Designing a nanobody against a DinB-like protein from Blastococcus

A proline in a surface loop, with two glutamates and an arginine nearby, marked the site we are going to look at. It belonged to our target, a DinB-like domain-containing protein from an unclassified Blastococcus.

Here was the target sequence: MSSADLHRRIAPDANPIGWLAWHLLRVQDDHVAEVAGREQVWTAAGWAERFGLPFGPEETGYGFDAEQVAATRIPSPELLTGYAGAVHAQSAEFLRGITDADLDRVVDDRWDPPVTLWVRLVSVIGDDFQHLGQIGYLRGLLP

And here was the starting nanobody: EVQLVESGGGLVQAGGSLRLSCVASGIITDDNFMAWYRQPPGNERDWVATIFRKYTGYADSVKGRFTVSRDNAKNTLYLQMNSLEPEDTATYYCWDFDREIWGQGTLVTVSS

In silico complex, binder last:
Amino acid sequence: MSSADLHRRIAPDANPIGWLAWHLLRVQDDHVAEVAGREQVWTAAGWAERFGLPFGPEETGYGFDAEQVAATRIPSPELLTGYAGAVHAQSAEFLRGITDADLDRVVDDRWDPPVTLWVRLVSVIGDDFQHLGQIGYLRGLLP
Amino acid sequence: EVQLVESGGGLVQAGGSLRLSCVASGIITDDNFMAWYRQPPGNERDWVATIFRKYTGYADSVKGRFTVSRDNAKNTLYLQMNSLEPEDTATYYCWDFDREIWGQGTLVTVSS
């Protein structure tokens, strides 16, 4: 897959595969880091600067309009795979350390009801599943 | 074949300011994704700032001191550098993402 393929859209309001992959990784990194009480790999390991995107390092792509999606120009597929490896390594380390009792722990009290670790993990998996479906659809349309 | 030419580098005292220019030989528009990079002596090329349409992004080490902008009528990308520190000493390069071209660089030396 080339860098140009990362930014191709099938329709004007459809998200390109590079943005979808970046967004998926950003959401996973953000949520796992929050529940783990750690800094995100995105900032702690210098990935935000390697990507060089024209918005703040806090952005995950949530709520982006079409112009903001277009601004998410991924420099190379290798940066995506490198970041994916780092995110998965951190997520795997965290998941190996949790217990059944941990699943009831409140990890985000800004909501009513407060979000537990179980709910957060299900939300991350659900978002990953939705984005994997979008990536699979786009790859099926690309030569 | 579009070329990018940087200028405005030089010797400046710590705390000073410089404005770098990157002139393109072809037309640039808001739809061009453009960036500044720098290569400190003996080091790899580091990202400094990116501009795309109204959106800008900056490396942490320069945020609040540097401002990227462009003037499409002049086919020119700018980097305003304020409160310069010796650590900003580097060759500064202009990058056009979509054309995949670099400028030849302009040297900035910040003395203490």

Every structure and every effect on binding came from computation, and none was measured at the bench. Residues were numbered straight along each chain, not by an antibody scheme.

In the starting model, the binder's CDR2 loop lay across that proline, target Pro54, and the helix bearing target Glu67 and Ala71. The framework met target Glu49, while CDR1 and CDR3 reached target Arg73. Each mutant of the binder was made from the best design so far, which I'll call the parent.

1. We began with aspartate in place of Tyr55, a CDR2 residue that rested against target Pro54, Glu67, Gln68 and Ala71. Following this mutation, the target was predicted to be bound worse than by the parent. The mutant could not be placed reliably, but it had probably suffered from trading a broad ring for a negative charge near target Glu67.

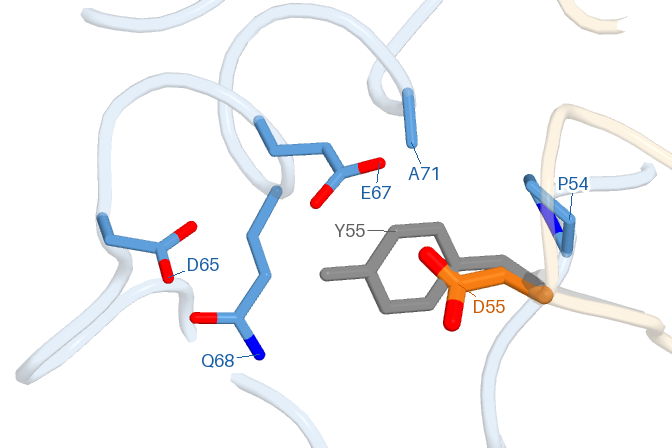
Aspartate (orange) in place of Tyr55 (gray), laid onto the parent's pose, with target residues including Pro54, Glu67 and Ala71 in blue. These views use one predicted model apiece and draw its polar contacts as dashes; the text counts only contacts that most of the models share.

2. Next came leucine in place of Arg53 and phenylalanine in place of Tyr55, both in CDR2. The arginine had formed a salt bridge with target Glu67, which the tyrosine also touched. So, this mutant versus the parent: predicted binding was weaker. No dependable pose emerged. The lost charge pair was a plausible cause, though the missing tyrosine hydroxyl may also have mattered.

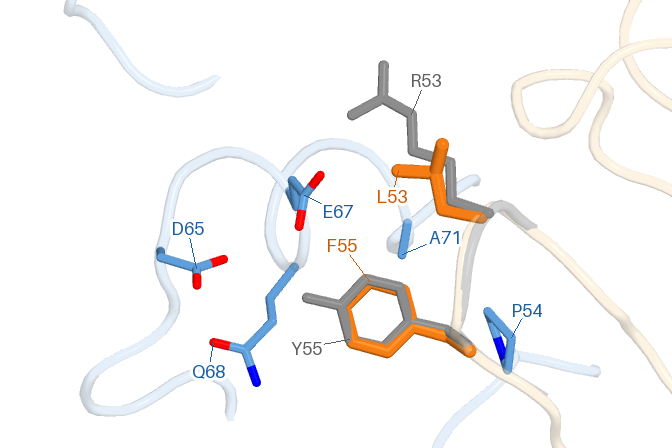
Leucine in place of Arg53 and phenylalanine in place of Tyr55, near target Pro54, Glu67 and Gln68.

3. This mutant had threonine in place of Phe33 in CDR1 and leucine in place of Phe52 in CDR2. The first ring had lain against target Pro54 and Arg73, the second against target Ala70, Ala71 and Arg73. The pair rendered the binder, by prediction, less potent than the parent. Its position was uncertain, and I suspect the smaller side chains covered this patch poorly.

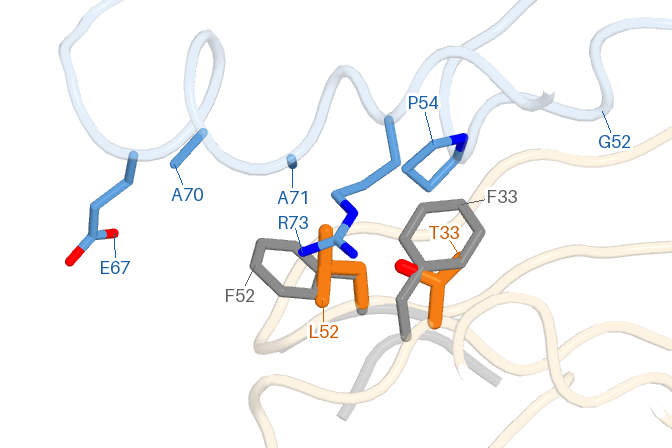
Threonine in place of Phe33 and leucine in place of Phe52, with target Pro54, Ala70, Ala71 and Arg73.

4. Further along CDR2 came glycine in place of Thr56 and phenylalanine in place of Gly57. The threonine had shared a backbone-to-backbone hydrogen bond with target Pro54, and the glycine had grazed target Leu53, Pro54 and Phe55. Following these mutations, modelled binding was worse than the parent's. There was no clear pose to inspect, but either a looser backbone or a crowding ring could have disturbed that close approach.

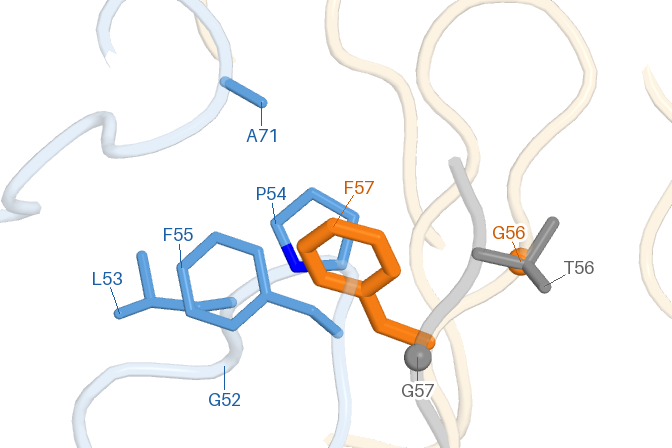
Glycine in place of Thr56 and phenylalanine in place of Gly57, overlaid on the parent's pose beside target Leu53, Pro54 and Phe55.

5. Then we had tyrosine in place of Phe33 and alanine in place of Phe97. Binder Phe33 had touched target Pro54 and Arg73, while Phe97, in CDR3, had leaned on target His7, Arg73, Ile74 and Pro75. So, mutant versus parent: the mutant was predicted to bind far tighter, and it became the parent. Tyr33 kept the ring's contacts and added a hydrogen bond to the backbone of target Ala71. Ala97 touched target Arg73 and hydrogen-bonded to it through its own backbone, while binder Phe52 lost touch with that arginine. The new hydroxyl offered an attractive explanation, but neither mutation was tested alone.

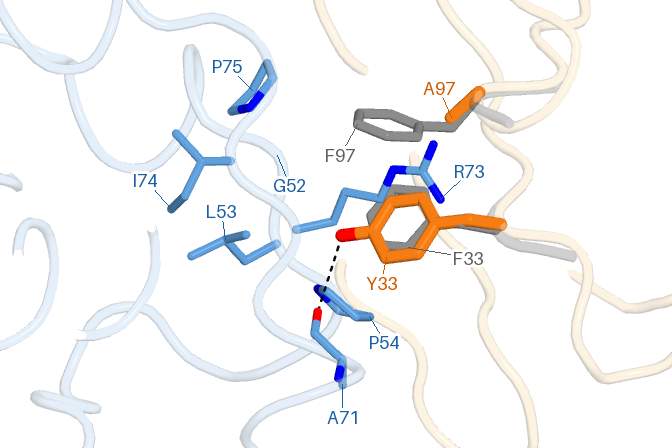
Tyrosine in place of Phe33 and alanine in place of Phe97, with target Pro54, Ala71, Arg73 and Pro75.

6. Here it was methionine in place of Thr50 and aspartate in place of Tyr55. The CDR2 threonine had hydrogen-bonded to the backbone of target Gly52 and touched target Pro54. The tyrosine had by now added a hydrogen bond to target Glu67. The mutations were expected to leave the binder far less potent than the parent. No convincing complex formed in the model. Methionine lacked the threonine's hydroxyl, which may have compounded the aspartate's earlier cost.

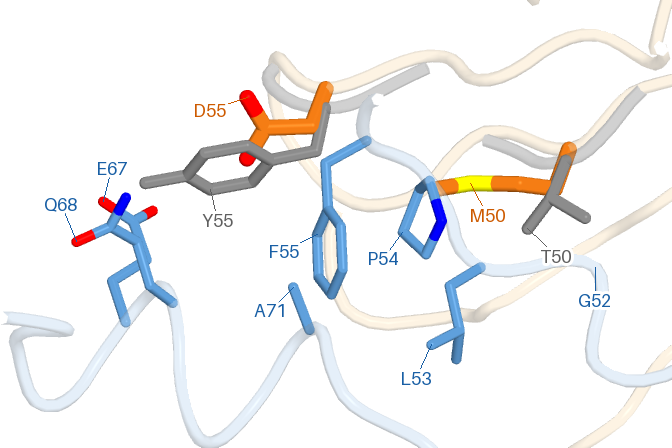
Methionine in place of Thr50 and aspartate in place of Tyr55, overlaid on the parent's pose near target Gly52, Pro54 and Glu67.

7. Leucine in place of Phe52 was paired with tyrosine in place of Thr56. The phenylalanine had covered target Ala70 and Ala71, whereas the threonine now only brushed target Pro54 and Phe55. Following these mutations, the target was predicted to be bound far worse than by the parent. The geometry was unresolved, but a flat ring perhaps suited the small alanines better than a branched chain did.

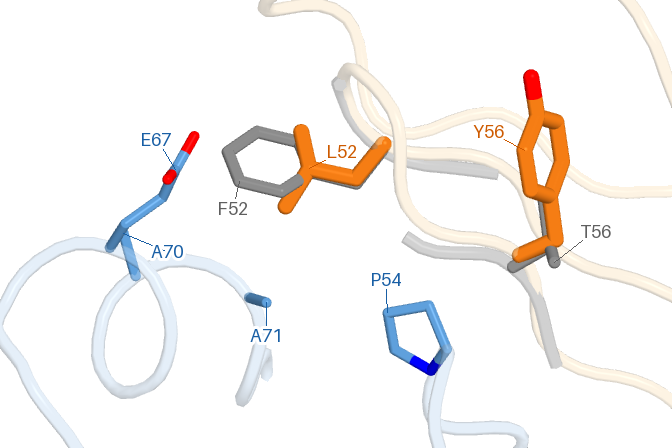
Leucine in place of Phe52 and tyrosine in place of Thr56, overlaid on the parent's pose with target Pro54, Ala70 and Ala71.

8. The next mutant carried leucine in place of Arg53 and proline in place of Ala97. The arginine had paired with target Glu67, and the alanine's backbone had bonded to target Arg73. Against the parent, then, computed binding was far weaker. The model gave no trustworthy arrangement. Leucine could not keep the salt bridge, and proline may have bent CDR3 unfavorably.

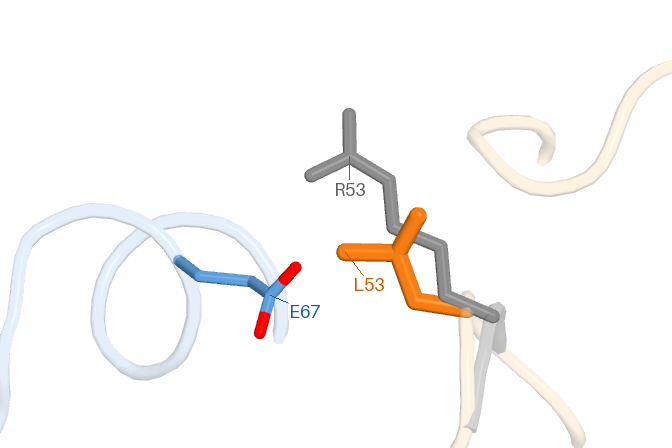
Leucine in place of Arg53, beside target Glu67.

9. Arginine in place of Thr56 changed a residue that only skimmed target Pro54 and Phe55. This rendered the binder less potent than the parent in the prediction. The arginine skimmed the same two residues, so the contacts did not explain the loss.

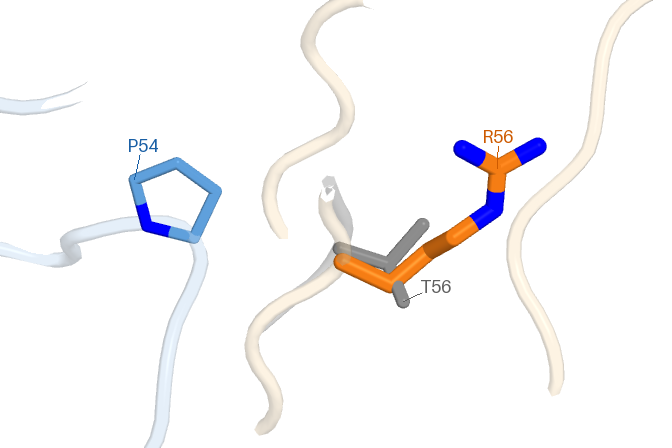
Arginine in place of Thr56, near target Pro54.

10. Lysine in place of Trp95 altered a CDR3 position that had no consistent contact with the target. Following this mutation, the target was predicted to be bound better, and the mutant became the parent. Lysine made no lasting contact either, but binder Phe52 returned to target Arg73. An indirect shift in the loops was possible, though the contacts left the cause open.

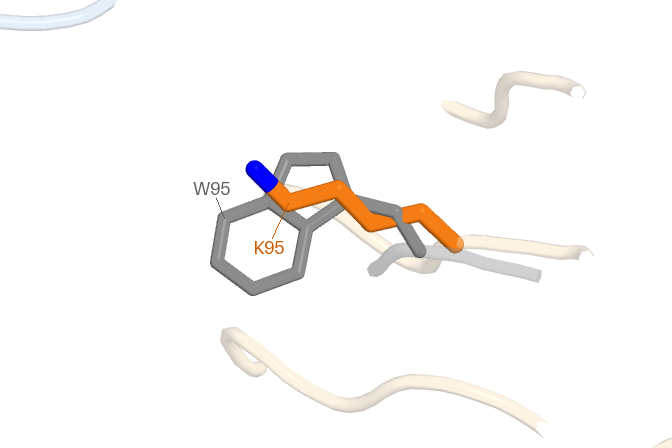
Lysine in place of Trp95, with no target residue close enough to draw.

11. Now came glutamate in place of Asp31 and leucine in place of Thr50. The CDR1 aspartate had hardly reached target Arg73, while the threonine had bonded to target Gly52 and touched target Pro54. So, this mutant versus the parent: modelled binding was far weaker. It found no reliable pose. Leucine, like methionine, could not supply a side-chain hydrogen bond, which made position 50 the likelier cause.

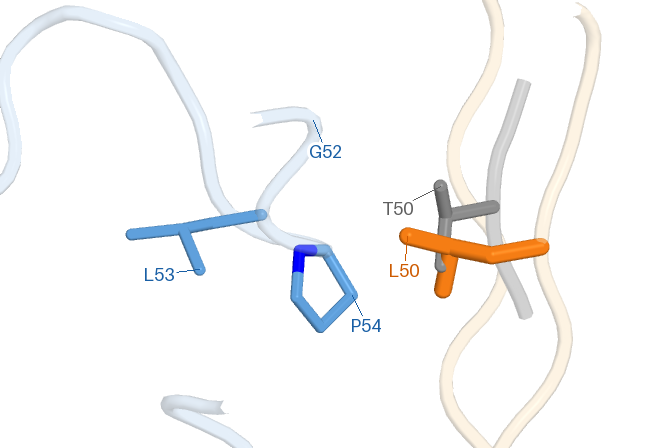
Leucine in place of Thr50, with target Gly52, Leu53 and Pro54.

12. Histidine in place of Tyr55 came with phenylalanine in place of Ala97. The tyrosine had touched target Pro54, Gln68 and Ala71 and hydrogen-bonded to target Glu67, while the alanine no longer held a steady contact. Together they were predicted to make the binder more potent than the parent, and both were carried forward. His55 lay against target Pro54, Glu67 and Ala71, without the hydrogen bond. The restored Phe97 only grazed target Arg73, which binder Phe52 again released. A smaller ring apparently sufficed at position 55, but these contacts did not show where the gain arose.

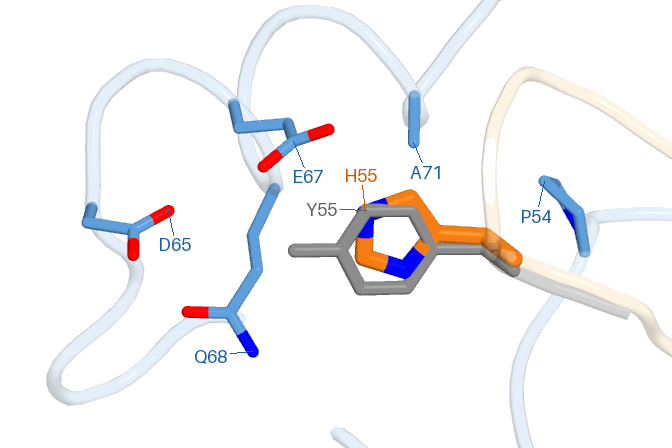
Histidine in place of Tyr55, among target Pro54, Glu67, Gln68 and Ala71.

13. We then had tryptophan in place of Gly57 and aspartate in place of Ala59, both in CDR2. The glycine had lightly touched target Leu53, Pro54 and Phe55, and the alanine had just reached target Glu49. Following these mutations, computed binding was far worse than the parent's. Without a credible pose, I could only infer crowding by the tryptophan, repulsion between the aspartate and target Glu49, or both.

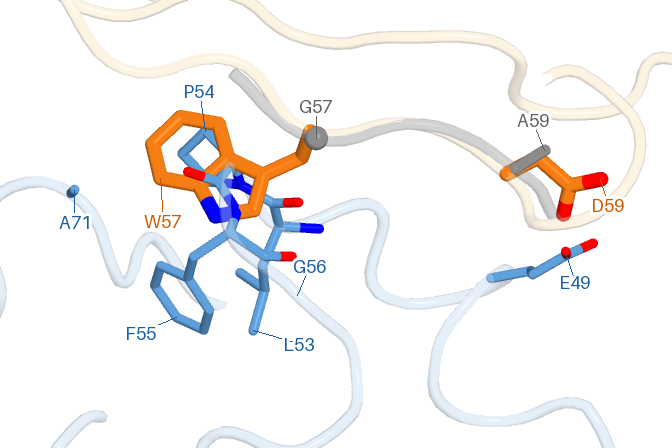
Tryptophan in place of Gly57 and aspartate in place of Ala59, overlaid on the parent's pose near target Glu49, Pro54 and Phe55.

14. This mutant combined arginine in place of Thr50 with proline in place of Phe97. The threonine had still bonded to target Gly52, and the phenylalanine had only brushed target Arg73. Set against the parent, the mutant was predicted to bind far more weakly. Its placement was unclear. Arginine was probably too long for the threonine's niche, although proline may have contributed too.

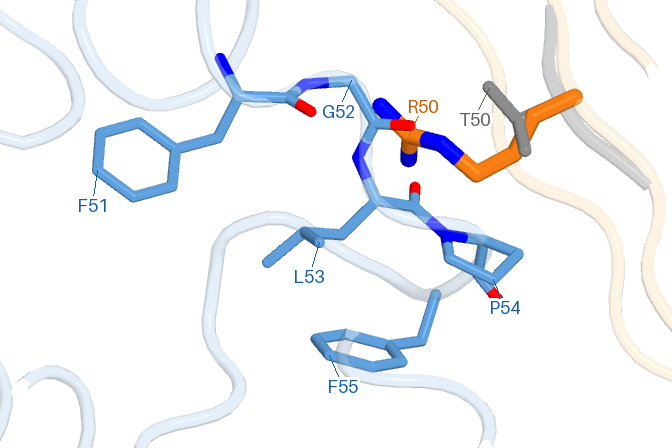
Arginine in place of Thr50, overlaid on the parent's pose beside target Gly52, Leu53 and Pro54.

15. Asparagine in place of Phe52 changed only the ring lying over target Ala70 and Ala71. It left the binder, by prediction, far less potent than the parent. No firm pose resulted, but this time the loss could be traced to position 52. A small polar amide was presumably a poor partner for the alanines' methyl groups.

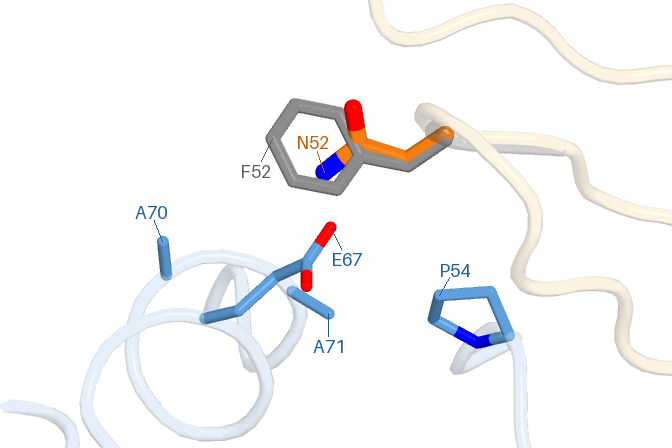
Asparagine in place of Phe52, overlaid on the parent's pose with target Ala70 and Ala71.

16. Serine in place of Arg53 accompanied leucine in place of Ala59. In this parent the arginine had rested on target Glu67 without a salt bridge, and the alanine had grazed target Glu49. Following these mutations, the target was expected to be bound far worse than by the parent. Ser53 hydrogen-bonded to target Glu67 and Leu59 pressed against target Glu49, but binder Asp60 lost its backbone hydrogen bond to Glu49. The new contacts seemingly did not repay the loss of that bond or of the long, positive arginine.

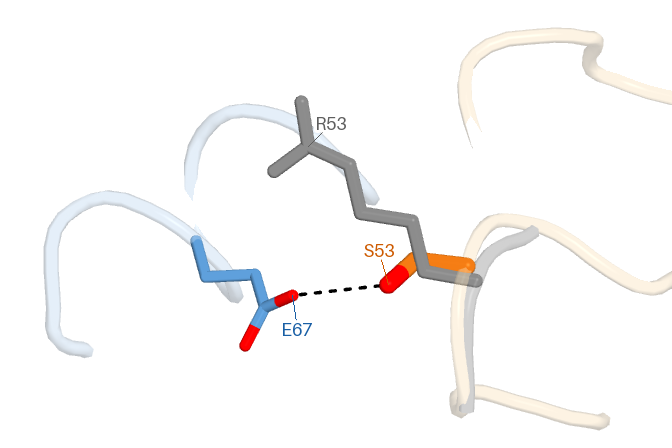
Serine in place of Arg53, beside target Glu67.

17. Threonine in place of Arg53 came with lysine in place of Thr56. The arginine had lain along target Glu67, and Thr56 had regained its backbone bond to target Pro54. So, mutant versus parent: predicted binding was far weaker. The complex could not be modelled with confidence. Both positions had changed in earlier unfavorable mutants, so either mutation could have been responsible.

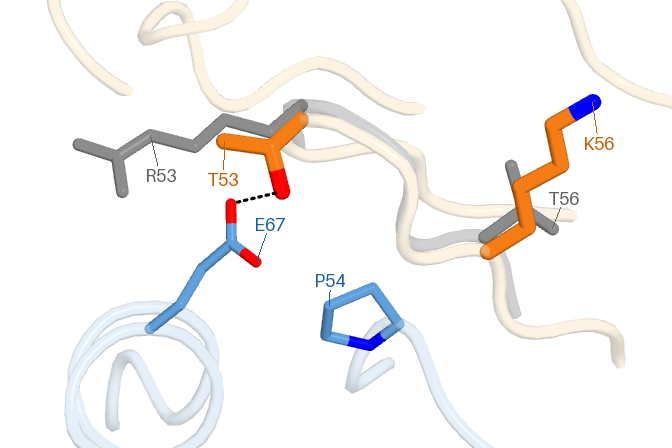
Threonine in place of Arg53 and lysine in place of Thr56, with target Pro54 and Glu67.

The best design overall was therefore mutant 12: EVQLVESGGGLVQAGGSLRLSCVASGIITDDNYMAWYRQPPGNERDWVATIFRKHTGYADSVKGRFTVSRDNAKNTLYLQMNSLEPEDTATYYCKDFDREIWGQGTLVTVSS

It carried tyrosine in place of Phe33, histidine in place of Tyr55 and lysine in place of Trp95, with position 97 back at its original phenylalanine. It was predicted to bind far better than the starting nanobody, and its interface was modelled with moderate confidence.

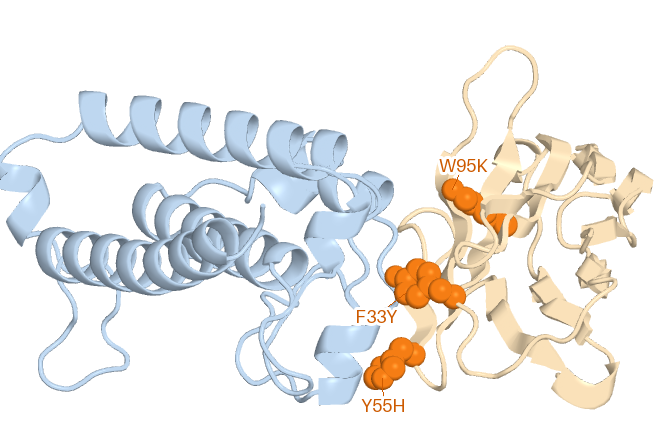
The whole final complex, with the target pale blue, the binder pale orange and the side chains that differ from the start as orange spheres.

So what did this target want? The predictions favored aromatic rings over target Pro54, Ala70 and Ala71. On the binder, that meant tyrosine at 33, which also hydrogen-bonded to the target backbone, phenylalanine at 52, and histidine or tyrosine at 55. They favored a close fit to the target loop, with binder Thr50 bonding to target Gly52, the backbone of binder Thr56 meeting target Pro54, and a glycine following at 57.

Around that core, the favored design kept a long, positive Arg53 beside target Glu67. Binder Trp47 and the backbone of Asp60 met target Glu49, and binder Asp98 formed a salt bridge with target Arg73, although those three binder residues were never varied. Lysine was preferred to tryptophan at binder position 95, despite making no steady contact.

The predictions argued against aspartate at binder position 55, asparagine at 52 and arginine at 56, each tested alone. Less certainly, because the mutations came in pairs, they also disfavored larger side chains at 50, 57 and 59, shorter uncharged ones at 53, and proline at 97.